# Tuning an antibody Fv against bacteriophage lambda head decoration protein D

The target is bacteriophage lambda head decoration protein D.

Target sequence: MGLQPVKTTFSSGVPVWQKVDQTAQGGFVLDTTGLTLGNTIAAGTAIVIDEATRKAKPTTADTDTPAGLLYEDVKIEVGATLDVVIAGTIYARRGPAVSAALKAKMPRITFSNSF

Starting Fv, with its heavy chain (HC) and light chain (LC) each numbered sequentially: VH: EVQLVESGGGLVQPGGSLRLSCAASGFTISDYYMHWVRQAPGKGLEWVAYISTGDDETSYADSVKGRFTISADTSKNTAYLQMNSLRAEDTAVYYCARDGQPADDYPYIIKNYHFEYWGQGTLVTVSS VL: DIQMTQSPSSLSASVGDRVTITCRASQSIKDYLAWYQQKPGKAPKLLIYSADYLQSGVPSRFSGSRSGTDFTLTISSLQPEDFATYYCQQAKSFPLTFGQGTKVEIK

Here is the predicted structure of the unmutated complex.
């Protein structure tokens, strides 16, 4: 019987994830187009991926189709890598706001308003 | 090119008021965060206040809260620092600075505030 | 408030020397740190932001690095124009705070 590993991750010294059930395999490279180098993308950001190129970037519109949420904070720089959580439970108040339209497209992620 | 010119400094008695101006050129202040940073004679740098001029979000150092007000007039492309109830420890050169971060509304961006452009400074002396 | 402690308070070095200045944060600030140079009677000048990003127009002899809460500004080969006071500044949380400064003097 396969149990998914349970991870607790710290972002800014406070855990953002209550439970990570599954990440998208293989990791991704950040597409920095339109982003300011040296800033940080917060853990819990909704992420669009391109499987053909293995590149990922934040959503910019409610019409985007996110693959999941960013696992941990990522510094915006050329060649930055990131992991995308596709199933799990996030402490919603500890991450960036995610619109209801985007949440509806990620049914395997629970946005908990508990602490 | 980007320029910031402070004015309005001078000698003032304790308890008095001054308004500092920061005239900006070469960019639109509503597109950036603006700061005031001060330096007492012979001392280090102290951040004073910040404004996002597009949405009037502000923050202040504890040493000036309730006494100083940062503001902007986008039609004049000018930031201001209203200083009330001045004390001797407010004596300093006051710099305005433009943040290197463009103002934006992406909630997922954690801003790395830094002072990219600085004015020449204006001296405020608070003395009896 | 996050306190930034610089070391040393001052140093003397010769032209051509490698100079390092350290700044320690009182808590984690990740890469939210900038370095400034200030010459007497002048406004500060941004050298480095986000711990290790060199500002446009700044000579490549300047570099920044981070190890945990310790940040280092390195001047790989000191030049006569590098005589100045250097400040670090954290950007993690308001109030934004500076280190106390490091004065670099040419021998």
């Amino acid at each position: 019987m396969g149990l998914q590993p349970v991870k607790t991750t710290f972002s800014s010294g406070v855990p953002v994830w209550q439970k990570v059930d599954q990440t998208a395999q293989g990791g991704f490279v950040l597409d920095t187009t339109g982003l300011t180098l040296g800033n940080t993308i917060a853990a819990g950001t909704a992420i669009v991926i391109d499987e053909a190129t293995r590149k990922a970037k934040p959503t910019t519109a409610d019409t985007d189709t996110p693959a999941g949420l960013l696992y941990e904070d990522v510094k915006i720089e050329v060649g930055a890598t990131l992991d995308v959580v596709i199933a799990g439970t996030i402490y919603a108040r500890r991450g960036p706001a995610v619109s209801a339209a985007l949440k509806a497209k990620m049914p395997r992620i629970t946005f908990s308003n508990s602490f | 090119e980007v320029q910031l010119v402070e004015s309005g400094g001078g000698l003032v008695q304790p308890g008095g008021s001054l308004r500092l101006s920061c005239a900006a050129s070469g960019f639109t202040i509503s597109d950036y965060y603006m700061h005031w940073v001060r330096q007492a004679p012979g001392k280090g740098l102290e951040w004073v206040a910040y404004i996002s001029t597009g949405d009037d979000e502000t923050s202040y150092a504890d040493s000036v809260k309730g006494r100083f007000t940062i503001s902007a007039d986008t039609s004049k492309n000018t930031a201001y620092l209203q200083m009330n109830s001045l004390r001797a420890e407010d004596t300093a050169v006051y710099y305005c600075a433009r943040d290197g971060q463009p103002a934006d509304d992406y909630p997922y961006i954690i801003k790395n505030y830094h002072f990219e452009y600085w004015g020449q400074g204006t001296l405020v002396t608070v003395s009896s | 408030d996050i306190q930034m402690t610089q070391s040393p308070s001052s140093l003397s070095a010769s032209v051509g020397d490698r100079v390092t200045i350290t700044c320690r944060a009182s808590q984690s600030i990740k890469d939210y740190l900038a370095w400034y140079q200030q010459k007497p009677g002048k406004a500060p000048k941004l050298l480095i932001y986000s711990a290790d990003y060199l500002q446009s127009g700044v000579p490549s002899r300047f570099s920044g690095s981070r190890s945990g809460t310790d940040f280092t500004l390195t001047i790989s080969s000191l030049q006569p124009e590098d005589f100045a006071t250097y400040y670090c500044q954290q950007a993690k949380s308001f109030p934004l705070t500076f280190g106390q400064g490091t004065k670099v003097e040419i021998k």

All structures and changes in binding described here are computed predictions, not measurements.

## 1. HC P102S, I110P and N112Q

HC I110 lies against target T40 and A42 and shares a backbone hydrogen bond with T40. HC N112 only grazes target G38 and N39, and HC P102 has no lasting contact.

Predicted affinity falls sharply, so the starting design remains the parent. In a shifted pose, HC P110 meets target A42 and P96 but lacks the T40 bond, HC Q112 rests on N39, and HC S102 brushes T36. HC Y106 gains contacts with target T33, L35 and P58, while HC Y108 loses its hold on A42, T45 and P58. Proline, which has no backbone NH to donate, is a plausible culprit, but this mutant cannot separate the three replacements.

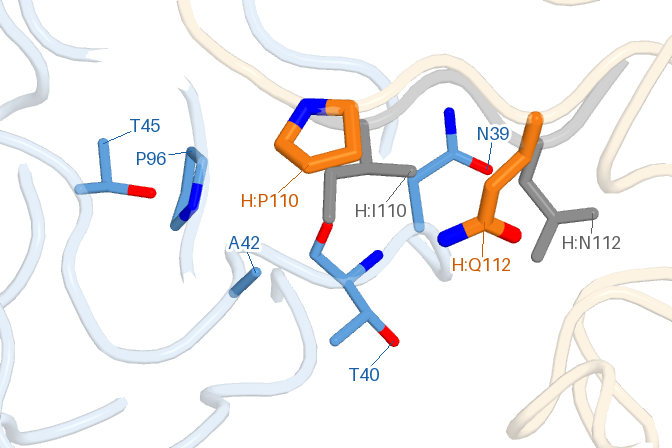
HC I110P and N112Q near target N39, T40 and A42, with the parent laid onto the new pose, old side chains in gray, new ones in orange and target residues in blue. Here and below, any dashes link polar atoms that lie close in one sampled model; the text follows the consensus of the predictions, so the two can differ.

## 2. HC I109P with LC Y32Q and S50L

HC I109 rests on target N39, and LC Y32 on T40. LC S50 fits against target G38 and hydrogen-bonds to its backbone, while its own backbone bonds to K75.

This mutant ranks far worse and is dropped. No reliable pose emerges, so its contacts are unknown. Leucine cannot reproduce serine's side-chain hydrogen bond, proline may distort CDR-H3, and glutamine removes an aromatic surface; any of these could contribute.

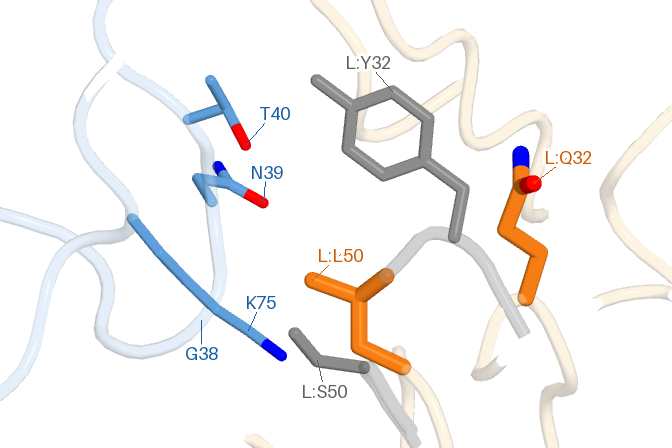
LC S50L and Y32Q with target G38, N39, T40 and K75.

## 3. HC Y106P

HC Y106 sits in CDR-H3 and makes no persistent contact with the target in the parent.

The replacement is expected to help, and this mutant becomes the parent. The proline makes no stable contact either, although the pose moves and LC Y53 loses its hydrogen bond to the backbone of target I76. The contacts do not explain the gain. Perhaps proline, by restricting the backbone, favors a loop shape suited to binding.

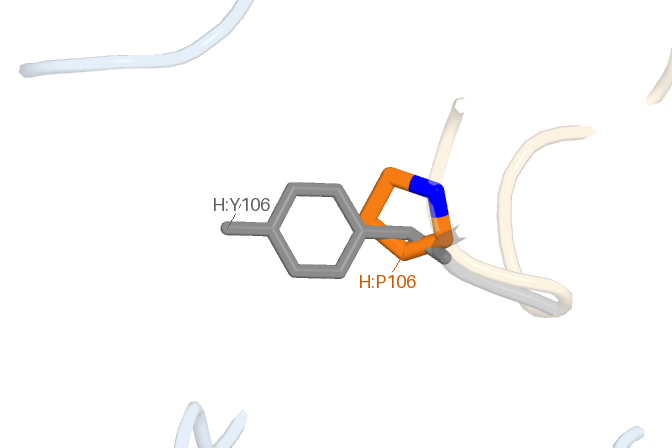
HC Y106P, with no target residue near enough to draw.

## 4. LC Y53W

LC Y53, in CDR-L2, lies across target L37, G38 and K75.

Tryptophan is expected to reduce affinity, so tyrosine stays. The larger ring keeps those neighbors and also reaches target E77 as the pose shifts. Touching more residues need not mean fitting better, and the indole may be accommodated only at a cost to the surrounding geometry.

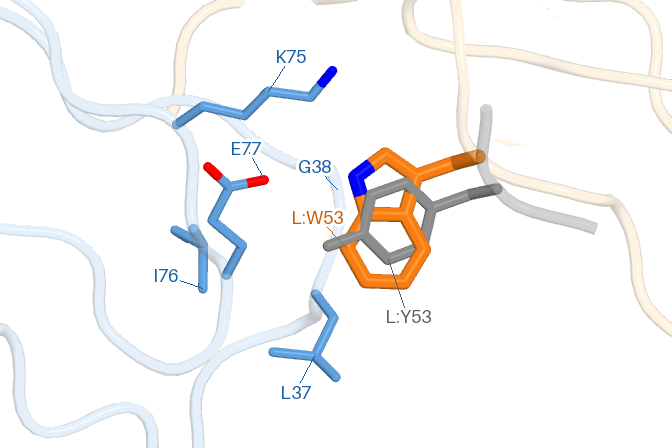
LC Y53W beside target L37, G38, K75, I76 and E77.

## 5. HC D55E

HC D55 is a CDR-H2 residue with no regular partner on the target.

Predicted affinity is essentially unchanged, and the parent is kept. Despite some movement of the pose, glutamate finds no partner either. Keeping the charge while adding one methylene outside the contact surface probably gives the target little to distinguish.

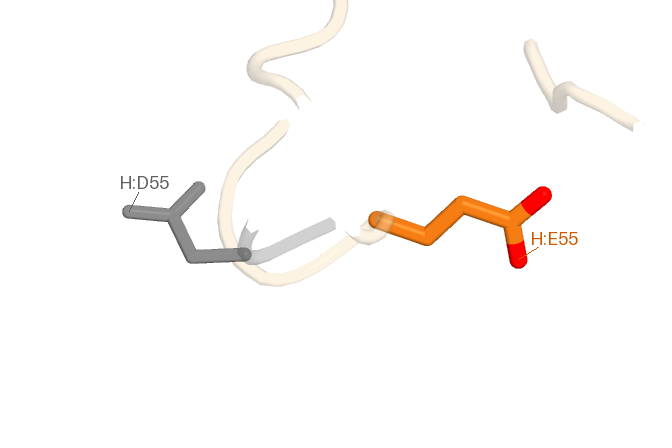
HC D55E, with the parent overlaid on the new pose and no target residue within drawing range.

## 6. HC I110P with LC Y32F and Y53V

In the current parent, HC I110 makes its backbone bond with target T40 and contacts T40, A42 and D73. LC Y32 just skims T40, while LC Y53 covers target L37, G38 and K75.

Together these replacements are expected to hurt badly, and none is retained. The mutant cannot be placed on the target with confidence. It shares HC I110P with mutant 1, which strengthens suspicion of that proline, though losing the ring at LC position 53 could also matter.

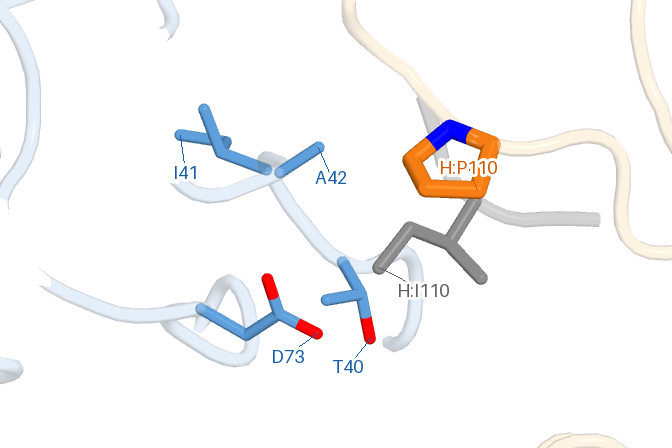
HC I110P with target T40, I41, A42 and D73.

## 7. HC G54Y, D104N and H114D

HC G54 belongs to CDR-H2, and HC D104 and H114 to CDR-H3. None consistently touches the target.

Predicted affinity rises, and all three replacements pass into the new parent. The new residues also lack steady contacts, but the pose adjusts and the framework residue LC Y49 gains a hydrogen bond to the backbone of target L37. The benefit may therefore be indirect, arising from how the Fv sits. No single replacement can be credited.

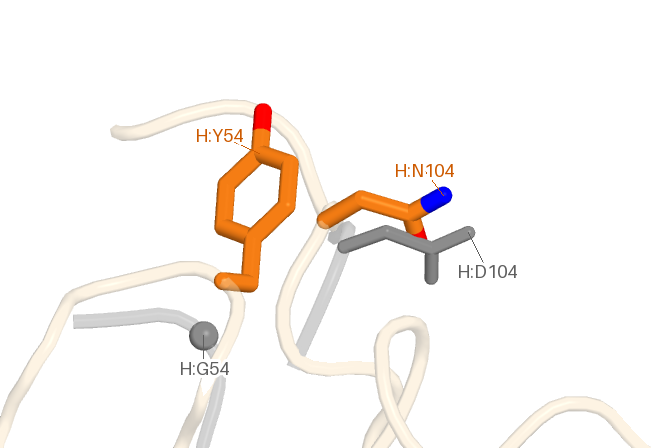
HC G54Y and D104N, with no target residue close enough to show.

## 8. HC N112R

HC N112, in CDR-H3, makes only glancing contact with target N39.

The arginine mutant ranks better and takes over as parent. HC R112 now hydrogen-bonds to N39. Its long side chain, tipped with hydrogen-bond donors, probably spans a gap that asparagine could barely cross. Because N39 is neutral, this is a polar interaction with an amide rather than a salt bridge.

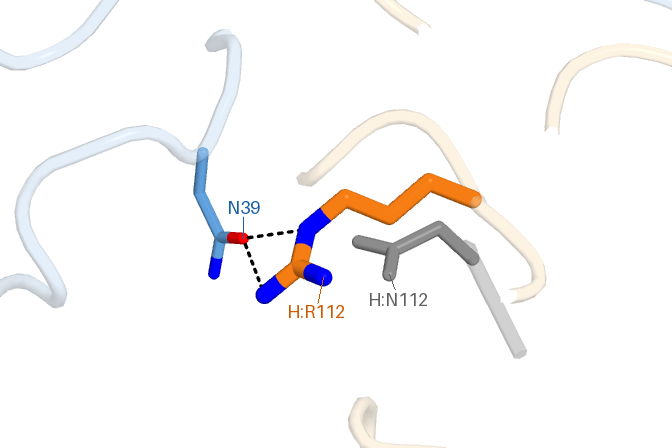
HC N112R and target N39.

## 9. LC K92R

LC K92 lies in CDR-L3 without any sustained target contact.

This mutant ranks about level with the parent, so lysine remains. Arginine preserves the positive charge and brushes target F10, S11 and S12. Such light contact apparently adds little, in contrast to the defined hydrogen bond made by HC R112.

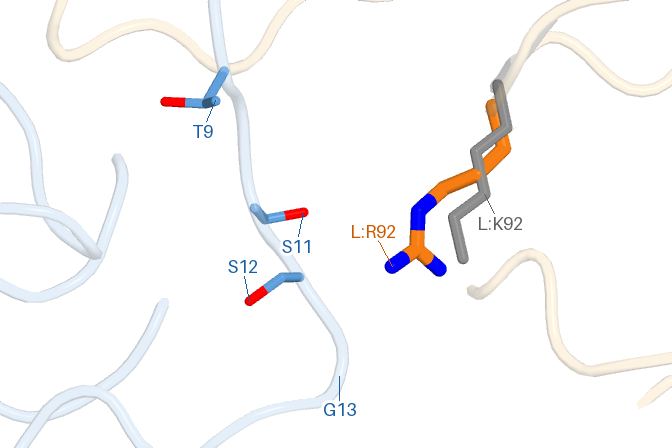
LC K92R near target T9, S11, S12 and G13.

## 10. HC Y50H and Y108V with LC Y53H

HC Y108 nestles against target T45, P58 and P96 and forms a backbone hydrogen bond with A42. LC Y53 covers target L37, G38 and K75 and, in this parent, hydrogen-bonds to E77. HC Y50, in CDR-H2, has no stable contact.

Predicted affinity falls steeply, and the parent stands. The pose shifts, with HC V108 keeping the A42 bond and the T45 and P96 contacts but losing P58. LC H53 retains its neighbors yet no longer hydrogen-bonds to E77, and HC H50 remains unengaged. Either lost interaction could contribute, as could an indirect effect of HC Y50H.

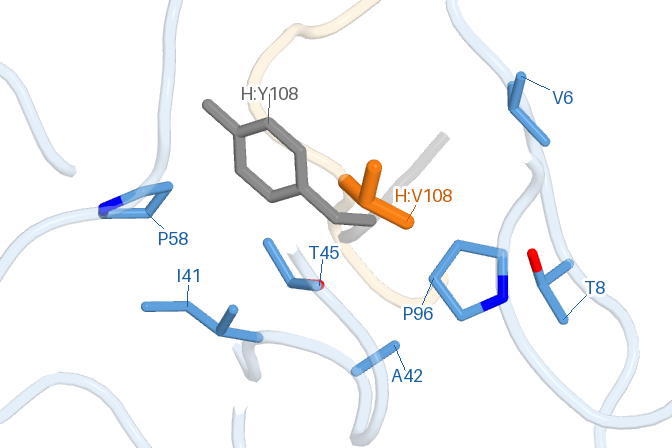
HC Y108V among target residues including I41, A42, T45, P58 and P96.

## 11. HC Y108F with LC Y49F and Y53N

Three interface tyrosines change here. HC Y108 occupies the target's T45, P58 and P96 patch, LC Y49 bonds to the L37 backbone, and LC Y53 combines its packing with the E77 hydrogen bond.

The combination is expected to reduce affinity and is set aside. HC F108 preserves the tyrosine's contacts. LC F49, lacking a hydroxyl, loses the L37 bond and leans on target G38. LC N53 hydrogen-bonds to target K75 but gives up both the packing and the E77 bond. These losses point toward the LC replacements without distinguishing between them.

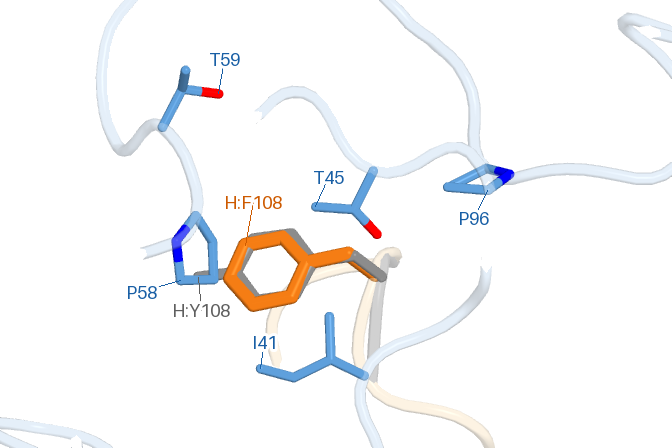
HC Y108F with target I41, T45, P58, T59 and P96.

## 12. HC I110P

This replacement now appears alone. The parent's isoleucine touches target T40, A42 and D73, and its backbone pairs with that of T40.

The mutant ranks far worse, leaving the parent in place. No dependable pose is obtained. Proline here is thus enough to cause a large predicted loss, and could account for much of the damage in mutants 1 and 6. Its ring removes the backbone NH and constrains the chain, which probably prevents pairing with the target strand.

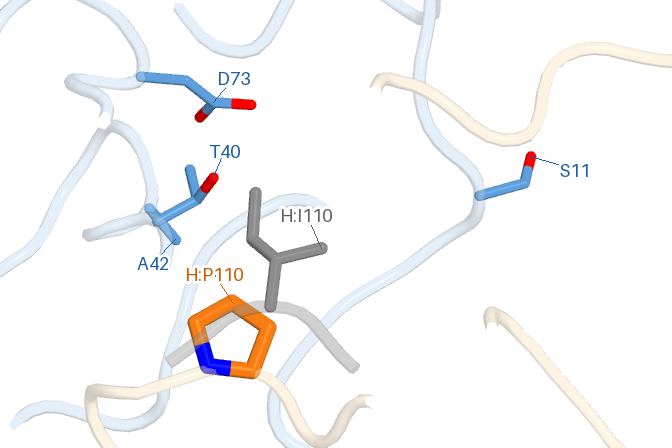
HC I110P alongside target S11, T40, A42 and D73.

## 13. HC Y108N

HC Y108 lays its ring against target T45, P58 and P96 while its backbone bonds to A42.

Asparagine is expected to hurt greatly and is not adopted. The backbone bond survives, as do the T45 and P96 contacts, but P58 is lost, just as with valine. A short polar side chain seems a poor substitute for an aromatic face against the nonpolar rings of the target's prolines.

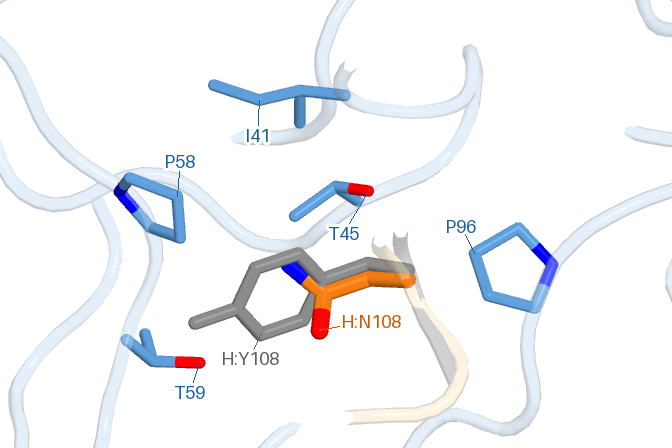
HC Y108N near target I41, T45, P58, T59 and P96.

## 14. HC Y108W

The same tyrosine, resting on target T45, P58 and P96, now gives way to a larger aromatic residue.

Predicted affinity holds roughly steady, and the parent is unchanged. HC W108 keeps all the original contacts, including the A42 bond, and extends to target L35 and I41. The site appears to have room for a bigger ring, but the added contact brings no clear predicted benefit.

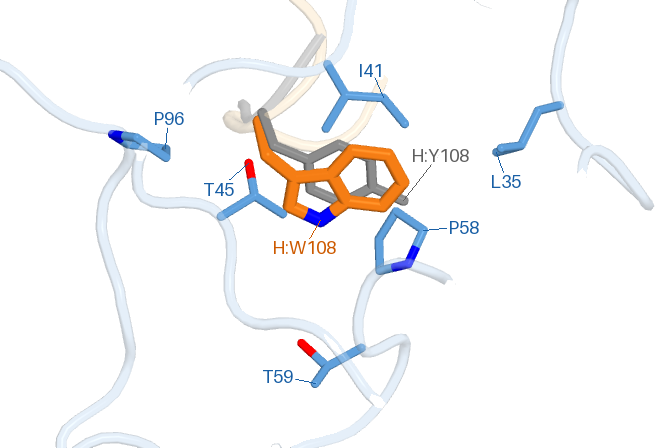
HC Y108W with target L35, I41, T45, P58, T59 and P96.

## 15. HC Y108F

This replacement removes only the hydroxyl from the ring that contacts target T45, P58 and P96.

It is expected to make little difference, so tyrosine is retained. Phenylalanine maintains the same packing and the A42 backbone bond, suggesting that the ring matters and the hydroxyl is dispensable. This also supports attributing the loss in mutant 11 to one or both LC replacements.

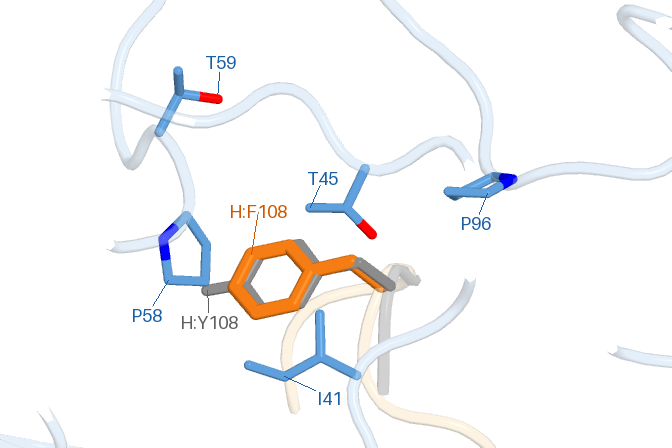
HC Y108F beside target I41, T45, P58, T59 and P96.

## The final design and what this target wants

The best design overall is mutant 8, which ranks far better than the start and has a confidently predicted interface. It carries HC G54Y, D104N, Y106P, N112R and H114D, with the LC unchanged.

Final sequence: VH: EVQLVESGGGLVQPGGSLRLSCAASGFTISDYYMHWVRQAPGKGLEWVAYISTYDDETSYADSVKGRFTISADTSKNTAYLQMNSLRAEDTAVYYCARDGQPANDPPYIIKRYDFEYWGQGTLVTVSS VL: DIQMTQSPSSLSASVGDRVTITCRASQSIKDYLAWYQQKPGKAPKLLIYSADYLQSGVPSRFSGSRSGTDFTLTISSLQPEDFATYYCQQAKSFPLTFGQGTKVEIK

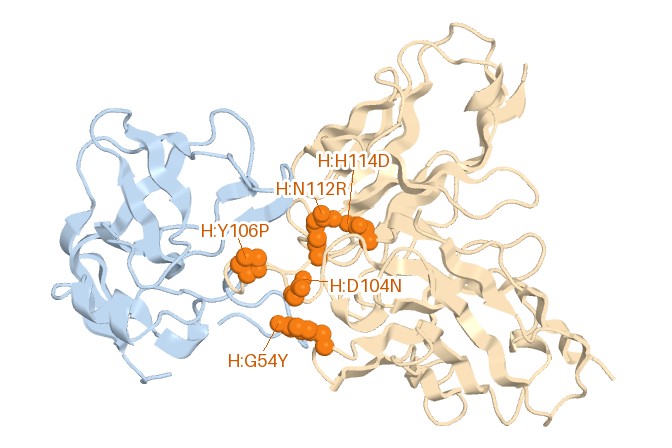
The whole final complex, with the target in pale blue, the Fv in pale orange and side chains that differ from the start as orange spheres.

The predictions favor a CDR-H3 that pairs backbone to backbone with target T40 and A42, through HC I110 and Y108 respectively. At HC 108 they favor an aromatic ring that reaches target P58 as well as T45 and P96, with tyrosine, phenylalanine and tryptophan about equal. At HC 112 they prefer arginine to asparagine, apparently because it can hydrogen-bond to target N39, against which HC I109 also rests.

On the LC, the favored design keeps Y49 and S50 bonded to the target backbone at L37 and G38. LC Y53 covers that stretch and bonds to target E77; every mutant altering it ranks worse, though only tryptophan is tested alone. Modelled salt bridges join LC K30 to target D73, and LC D31 and D52 to target K75, although D52 also lies near the like-charged E77. These charged positions are untested.

The predictions argue against proline at HC 110, small nonaromatic residues at HC 108 and, less certainly, removal of the LC hydroxyls that bond to the target. They also favor some replacements outside the contact surface: proline is expected to help at HC 106, only four residues from where it is expected to hurt badly.